A phenylalanine on one helix of the target, a MerR family DNA-binding transcriptional regulator from Bacillales, is contacted by successive turns of a 77-residue helical minibinder. Around it extends a largely nonpolar surface bordered by glutamines and lysines. All complexes described here are models, so every binding outcome is a prediction, not a measurement.

Target sequence: MSIVFTPSQVAHELHVSTTTLRRYEGLGLIPDVPRTPSNRRCYGLVHVQAFKAVRALLKGFEIPVAYEAMRKMKHGETEAAFWLLNRQLYQLQTEKQRMEDIMGMIRTADFTNSRA

Starting binder: MEEVEVDIDDDDEEKDAKFLKSLKKLFKRLLEQAVKQFANSGGSNGSSLTKFAKSLRKLLDDTTEAVDILEEEEEEE

Backbone model:
């Protein structure tokens, strides 16, 4: 026996619209969704976790990167998904370090200017 | 979340469990890298990186629970 949810239940739990869930499905971001004999969507735990994963990745990554990672996961390319996301993490860290270096230079310049 | 029973065969449950295990592995590895990068930056910052890491940990915990549920259902047969 498997746990099954309706689109409305999942949308409510994740604080999104059912339209958002259908959009993620149409973009190929989640596993295939089975249908009842009456042609209604049956979301399982796997789909709920995939939706949560999309939402979580969007908190830290650009849309194209997050979507591509989930497409790779759907196709079993788990290693490729990891390296795509990991590369983005390194780019974010490098950008942060550059910003800190720039802020340090600005602070030094302000100190020099204030002597004037 | 409410439960609704649907008769899904064993092959579908095995596919679902495999995907969830892959997702668990992905987020575990990603969290480890985020924590390492946070530590390497001196640990004084990056409230957005910290919030992201917390989101990953919660997702990892939720996904682990989902794997356990599916594996227990397979074993009850």
């Amino acid at each position: 026996m498997s746990i099954v949810f309706t689109p409305s239940q999942v949308a409510h739990e994740l604080h999104v619209s059912t339209t958002t869930l259908r959009r993620y499905e149409g973009l190929g971001l989640i596993p295939d969704v089975p249908r009842t004999p009456s042609n209604r969507r049956c979301y399982g735990l796997v789909h709920v976790q995939a939706f949560k994963a999309v939402r979580a990745l969007l908190k830290g990554f650009e849309i194209p990167v997050a979507y591509e990672a989930m497409r790779k996961m759907k196709h079993g390319e788990t290693e490729a998904a990891f390296w795509l996301l990991n590369r983005q993490l390194y780019q974010l860290q490098t950008e942060k370090q550059r910003m800190e270096d720039i802020m340090g230079m600005i602070r030094t310049a302000d100190f020099t200017n204030s002597r004037a | 979340m409410e439960e609704v029973e649907v008769d899904i065969d064993d092959d579908d449950e095995e596919k679902d469990a495999k995907f969830l295990k892959s997702l668990k592995k992905l987020f575990k590895r990603l969290l480890e890298q985020a924590v390492k990068q946070f530590a390497n930056s001196g640990g004084s910052n990056g409230s957005s990186l910290t919030k992201f890491a917390k989101s990953l940990r919660k997702l990892l915990d939720d996904t682990t629970e989902a794997v356990d549920i599916l594996e227990e259902e397979e074993e009850e047969e």

That phenylalanine is target F82. The binder's first helix runs across it and over target V46, A53, M73 and L89, while its second helix passes target L45, Q49, K52 and F61. All substitutions are in the binder, and the starting design is the first running best.

## Positions 5, 16 and 23

The first mutant combines E to Q at position 5, D to N at position 16 and L to F at position 23, and the modelled interface holds level. In the first helix, F23 adds target A50 and M70 to the leucine's contacts, but binder F27 loses target L57 and binder T63 its hydrogen bond to target Q49.

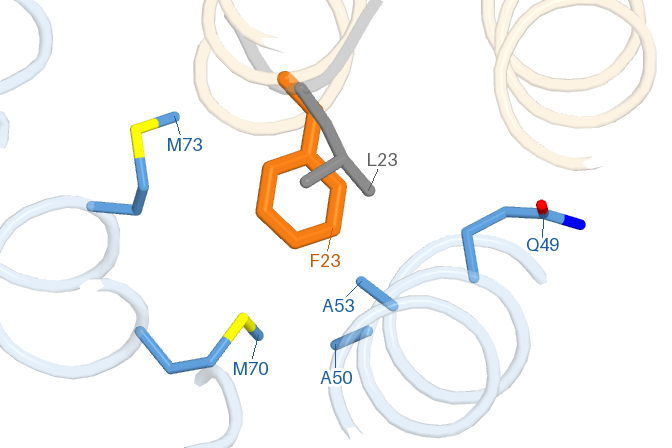
L to F at position 23, with the old side chain gray, the new one orange, and target Q49, A50, A53, M70 and M73 blue. Dashes in these pictures mark polar contacts in a single prediction; the discussion ignores those that don't recur across predictions.

## Positions 3, 41 and 52

E to F at position 3, S to N at position 41 and F to V at position 52 leave the modelled interface much as it was. Valine, in the second helix, keeps target G60 and F61 and adds L89, suggesting that a ring is dispensable here. Binder N41 hydrogen-bonds to target Q93 without evident benefit.

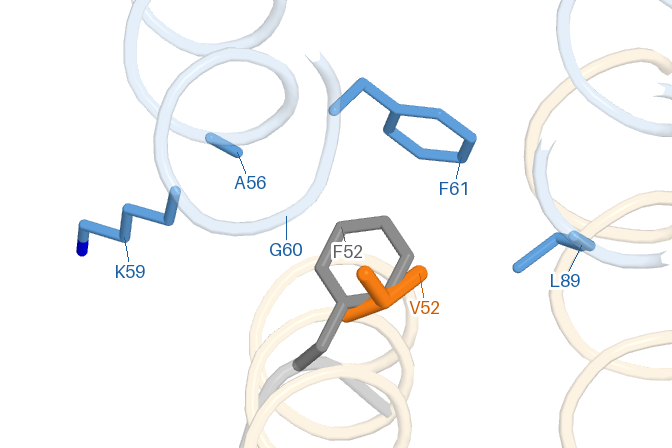
F to V at position 52, near target G60, F61 and L89.

## Positions 20 and 52

With L to W at position 20 and F to Y at position 52, the modelled interface deteriorates sharply. No reliable pose emerges. Tryptophan may crowd target V46 and Q49, where the leucine rested, but the tyrosine could also be responsible.

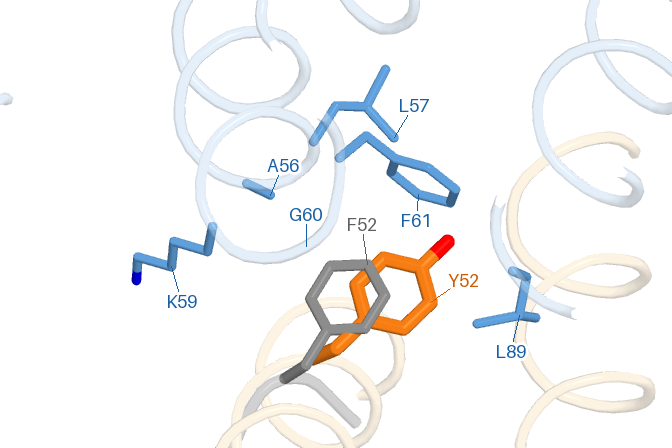
F to Y at position 52, with target K59, G60 and F61.

## Positions 19, 22 and 33

This mutant carries F to M at position 19, S to Y at position 22 and Q to E at position 33, and its modelled interface deteriorates. Methionine trades target A50 for K74, while binder L23 and F27 lose target A53 and L57. Added contacts from binder Y22 and E33 apparently fail to offset the looser nonpolar packing.

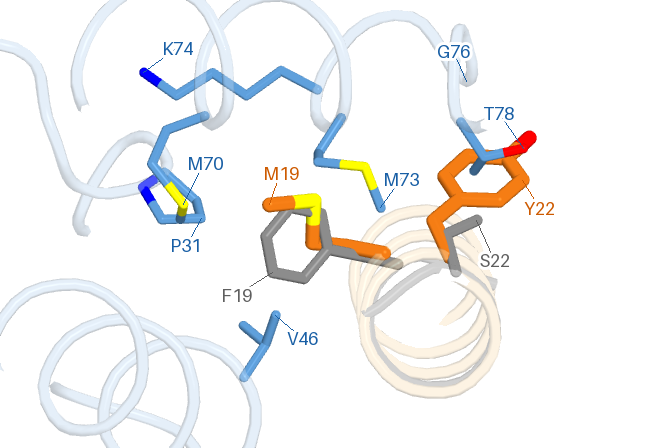
F to M at position 19 and S to Y at position 22, near target P31, V46, M73 and T78.

## Positions 59 and 66

L to D at position 59 and A to W at position 66 cause the modelled interface to deteriorate. Aspartate leaves target K52 and A53 for A56 and a salt bridge with target K59, while tryptophan finds no lasting partner. Binder D62 loses its salt bridge and binder I69 its hold on target L45, suggesting a displaced second helix.

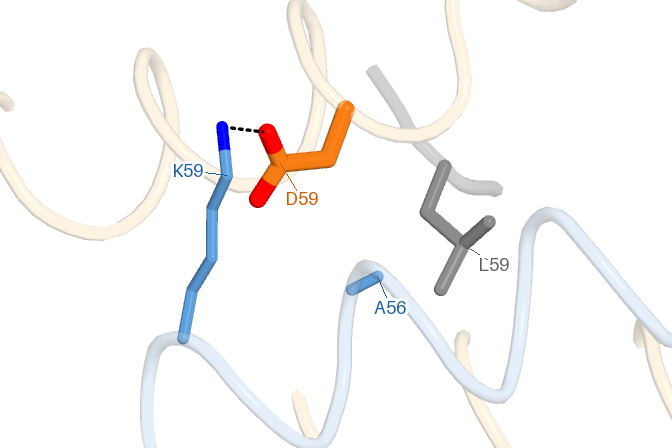
L to D at position 59 beside target A56 and K59, with the old binder overlaid on the new pose.

## Positions 52 and 73

Little changes in the modelled interface after F to T at position 52 and E to L at position 73. Threonine retains target F61 but not G60, and leucine settles against target I3. Position 52 seems to tolerate even a small, partly polar residue.

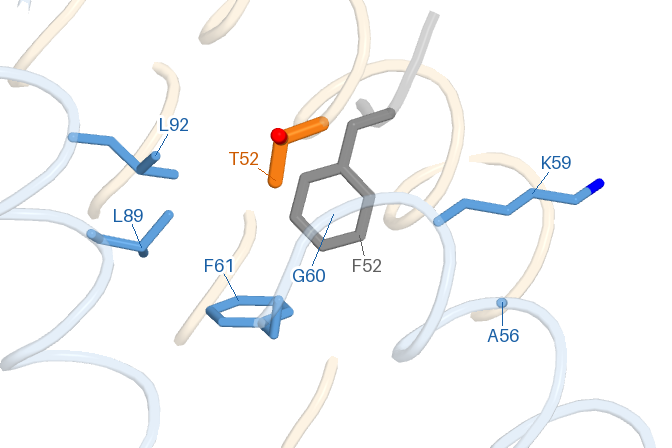
F to T at position 52, near target G60 and F61.

## Positions 8, 13 and 19

When I to H at position 8 joins E to W at position 13 and F to S at position 19, the modelled interface deteriorates severely. The binder cannot be placed confidently. The original residues at 8 and 13 only graze target S2, so the likelier cause is removing the ring that lay against target P31, V46, A50 and M73.

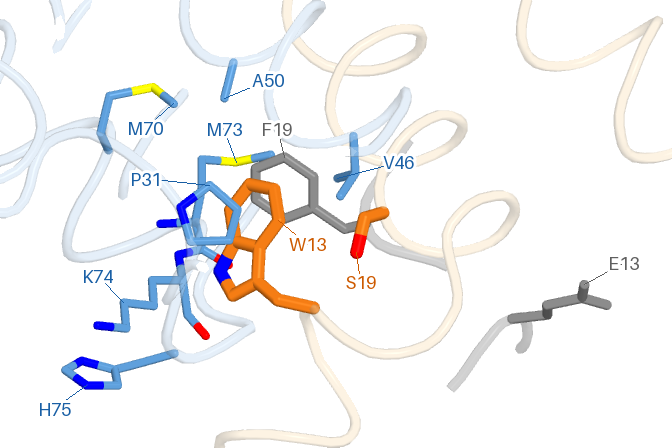
F to S at position 19 and E to W at position 13, with target P31, V46, A50 and M73.

## Positions 19, 22 and 30

F to Y at position 19, S to D at position 22 and L to I at position 30 make no appreciable difference to the modelled interface. Tyrosine preserves the phenylalanine's contacts. Aspartate only brushes target T78, and isoleucine extends from target L85 to F82 and N86.

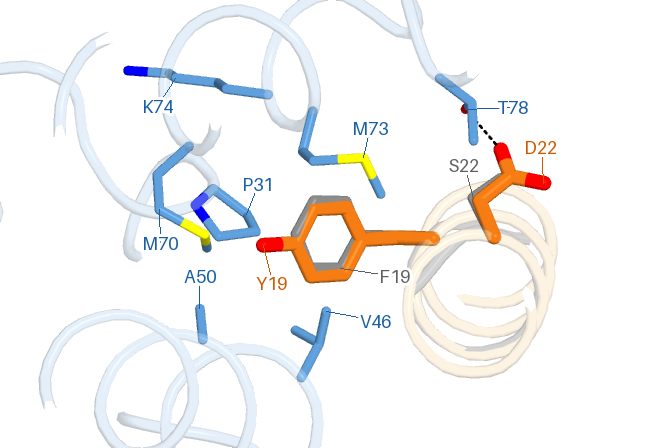
F to Y at position 19 and S to D at position 22, near target P31, V46, M73 and T78.

## Positions 37 and 41

The modelled interface stays level with Q to S at position 37 and S to N at position 41. Late in the first helix, serine exchanges packing on target L89, Y90 and Q93 for a hydrogen bond to Q93, perhaps an even trade.

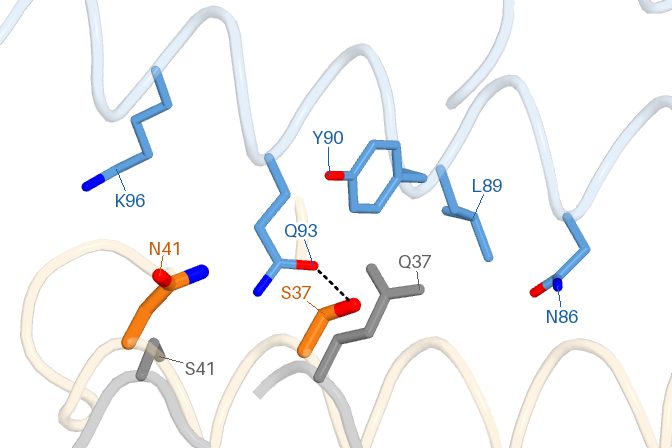
Q to S at position 37 and S to N at position 41, near target L89, Y90 and Q93.

## Positions 3, 8 and 55

E to K at position 3, I to V at position 8 and S to N at position 55 have no clear effect on the modelled interface. The first two, in the opening loop, make no sustained contact, and asparagine, like serine, merely skims target K59.

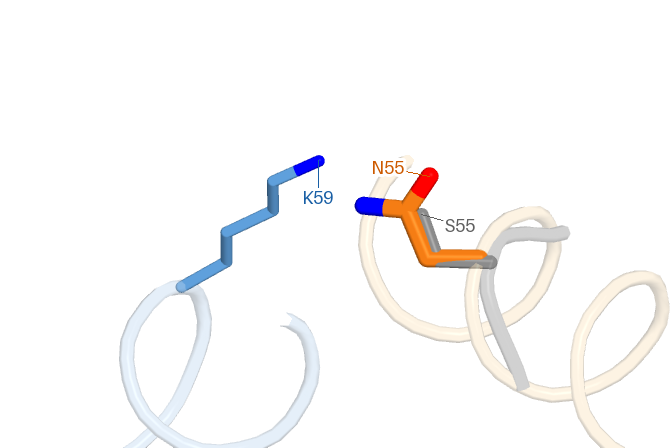
S to N at position 55, beside target K59.

## Positions 4 and 19

Pairing V to F at position 4 with F to Y at position 19 leaves the modelled interface essentially unchanged. Position 4 stays unengaged, and tyrosine again covers target P31, V46, A50 and M73, its hydroxyl apparently tolerated.

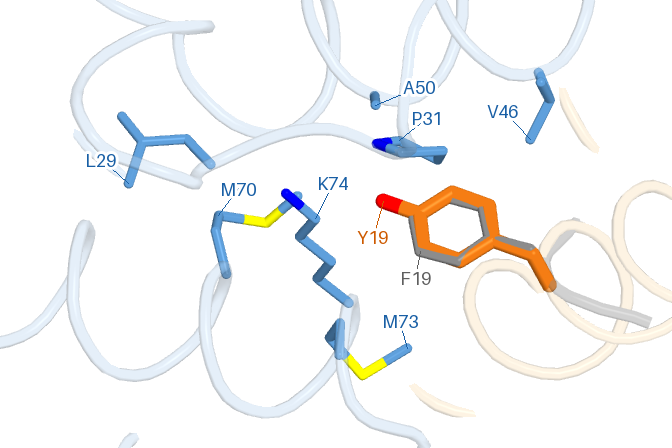
F to Y at position 19, among target P31, V46, A50 and M73.

## Positions 59 and 62

With L to T at position 59 and D to S at position 62, the modelled interface improves, and this mutant becomes the running best. Threonine touches the target more lightly than leucine did, while serine replaces the salt bridge to target K52 with hydrogen bonds to Q49 and K52. Binder F27 also gains target A56. Smaller side chains may let the helices seat better, although neither substitution is tested alone.

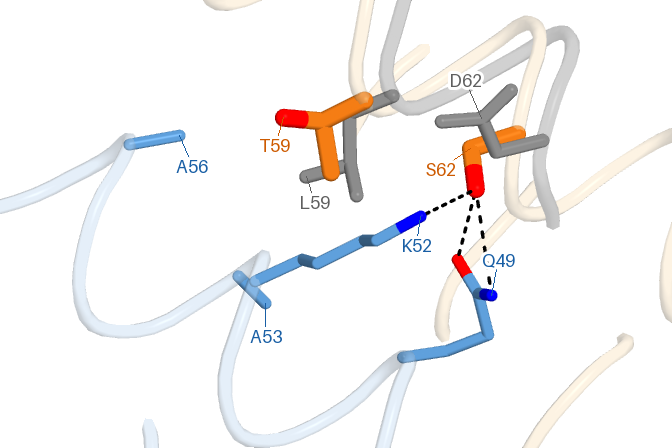
L to T at position 59 and D to S at position 62, facing target Q49, K52, A53 and A56.

## Positions 4 and 49

On this background, V to I at position 4 and L to M at position 49 barely alter the modelled interface. Binder L49 rested on target L92, Q93 and K96, whereas methionine only grazes L89 and K96, so that packing seems expendable.

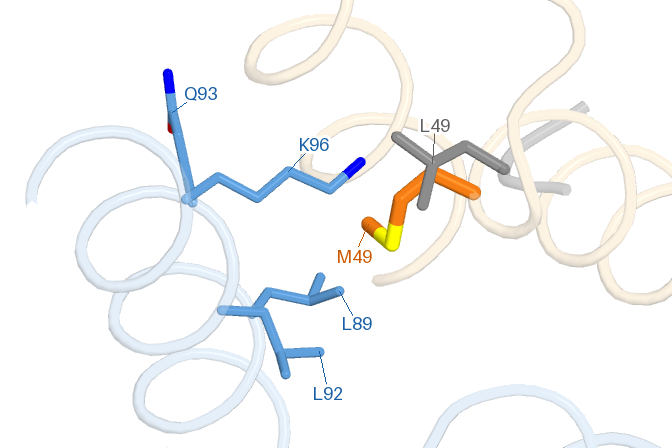
L to M at position 49, near target L89, L92, Q93 and K96.

## Positions 19, 45 and 63

F to Y at position 19, N to A at position 45 and T to N at position 63 yield a comparable modelled interface. Tyrosine keeps the ring's contacts, and alanine, in the connecting loop, gains a backbone hydrogen bond with target E100. Asparagine still hydrogen-bonds to target Q49, though threonine's backbone bond is lost.

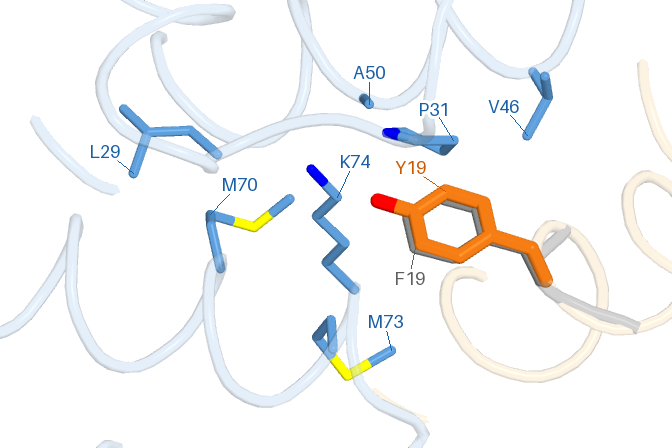
F to Y at position 19, beside target P31, V46, A50 and M73.

## Positions 1, 37 and 59

After M to F at position 1, Q to F at position 37 and T to Q at position 59, the modelled interface holds steady. Binder F37 meets the same partners as the glutamine it replaces, while position 1 loses target Q9. Binder Q59 hydrogen-bonds to target Q49 and packs on K52, A53 and A56, so position 59 need not be small.

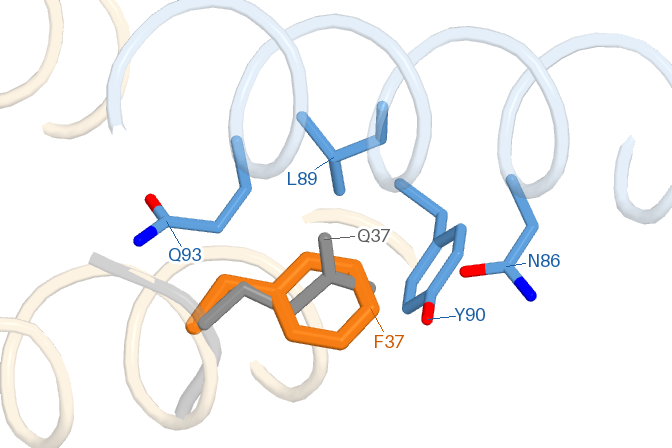
Q to F at position 37, against target L89, Y90 and Q93.

## Positions 20, 29 and 38

Under L to E at position 20, R to E at position 29 and F to W at position 38, the modelled interface deteriorates greatly. Binder E20 hydrogen-bonds to the backbone of target V46 but puts charge against a nonpolar residue. Binder E29 loses the salt bridge to target E79 and may repel it. Tryptophan leaves target Q93, and binder S62 loses target Q49. Any of these could contribute.

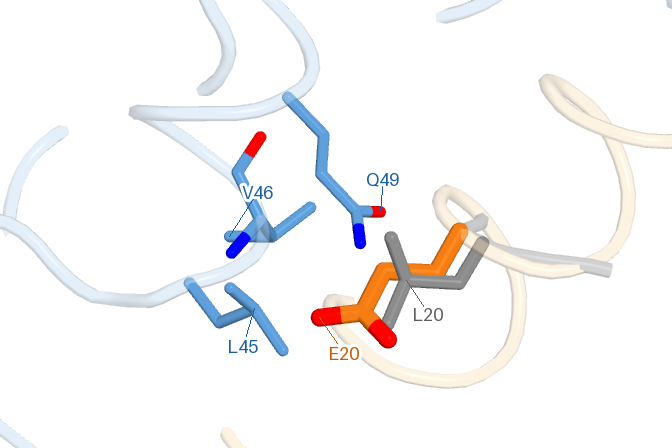
L to E at position 20, near target L45, V46 and Q49.

## Positions 4, 5 and 37

V to F at position 4, E to Y at position 5 and Q to L at position 37 improve the modelled interface, giving a new running best. The aromatic residues scarcely engage the target, and leucine keeps target L89, Y90 and Q93. It may suit that partly nonpolar patch, but phenylalanine there brought no gain, and the contacts do not explain the improvement.

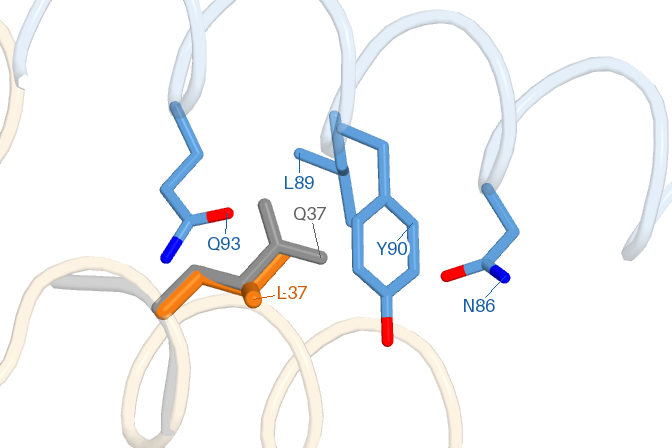
Q to L at position 37, against target L89, Y90 and Q93.

## What the target wants

The best design overall carries F4, Y5, L37, T59 and S62, and its confidently modelled interface improves on the start.

Final binder: MEEFYVDIDDDDEEKDAKFLKSLKKLFKRLLEQAVKLFANSGGSNGSSLTKFAKSLRKTLDSTTEAVDILEEEEEEE

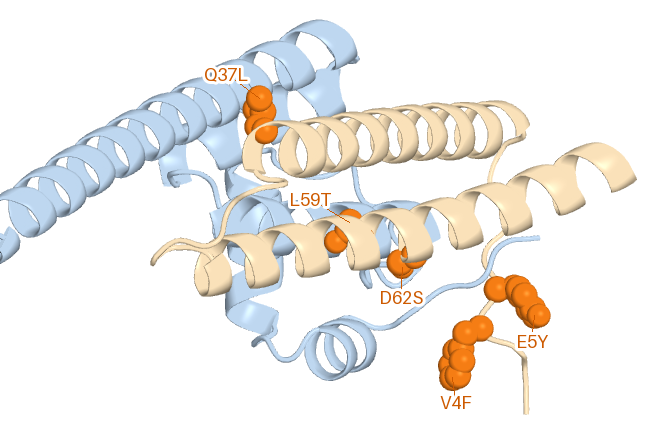
The final complex, with the target pale blue, the binder pale orange and the substituted side chains as orange spheres.

The predictions favor a nonpolar face on the binder's first helix: F or Y at 19 against target P31, V46, A50 and M73, leucine at 20, and hydrophobic residues at 23, 26, 27 and 30 spanning target A53, M73, F82 and L85. The best design also has R29 paired with target E79, and L37 beside target Y90. On the second helix, they favor uncharged polar residues at 59, 62 and 63 near target Q49 and K52, while 52 accepts F, V or T.

Although each appears only alongside other substitutions, the choices to avoid on these predictions are chiefly a nonaromatic residue at 19, tryptophan or glutamate at 20, glutamate at 29, and aspartate at 59 with tryptophan at 66.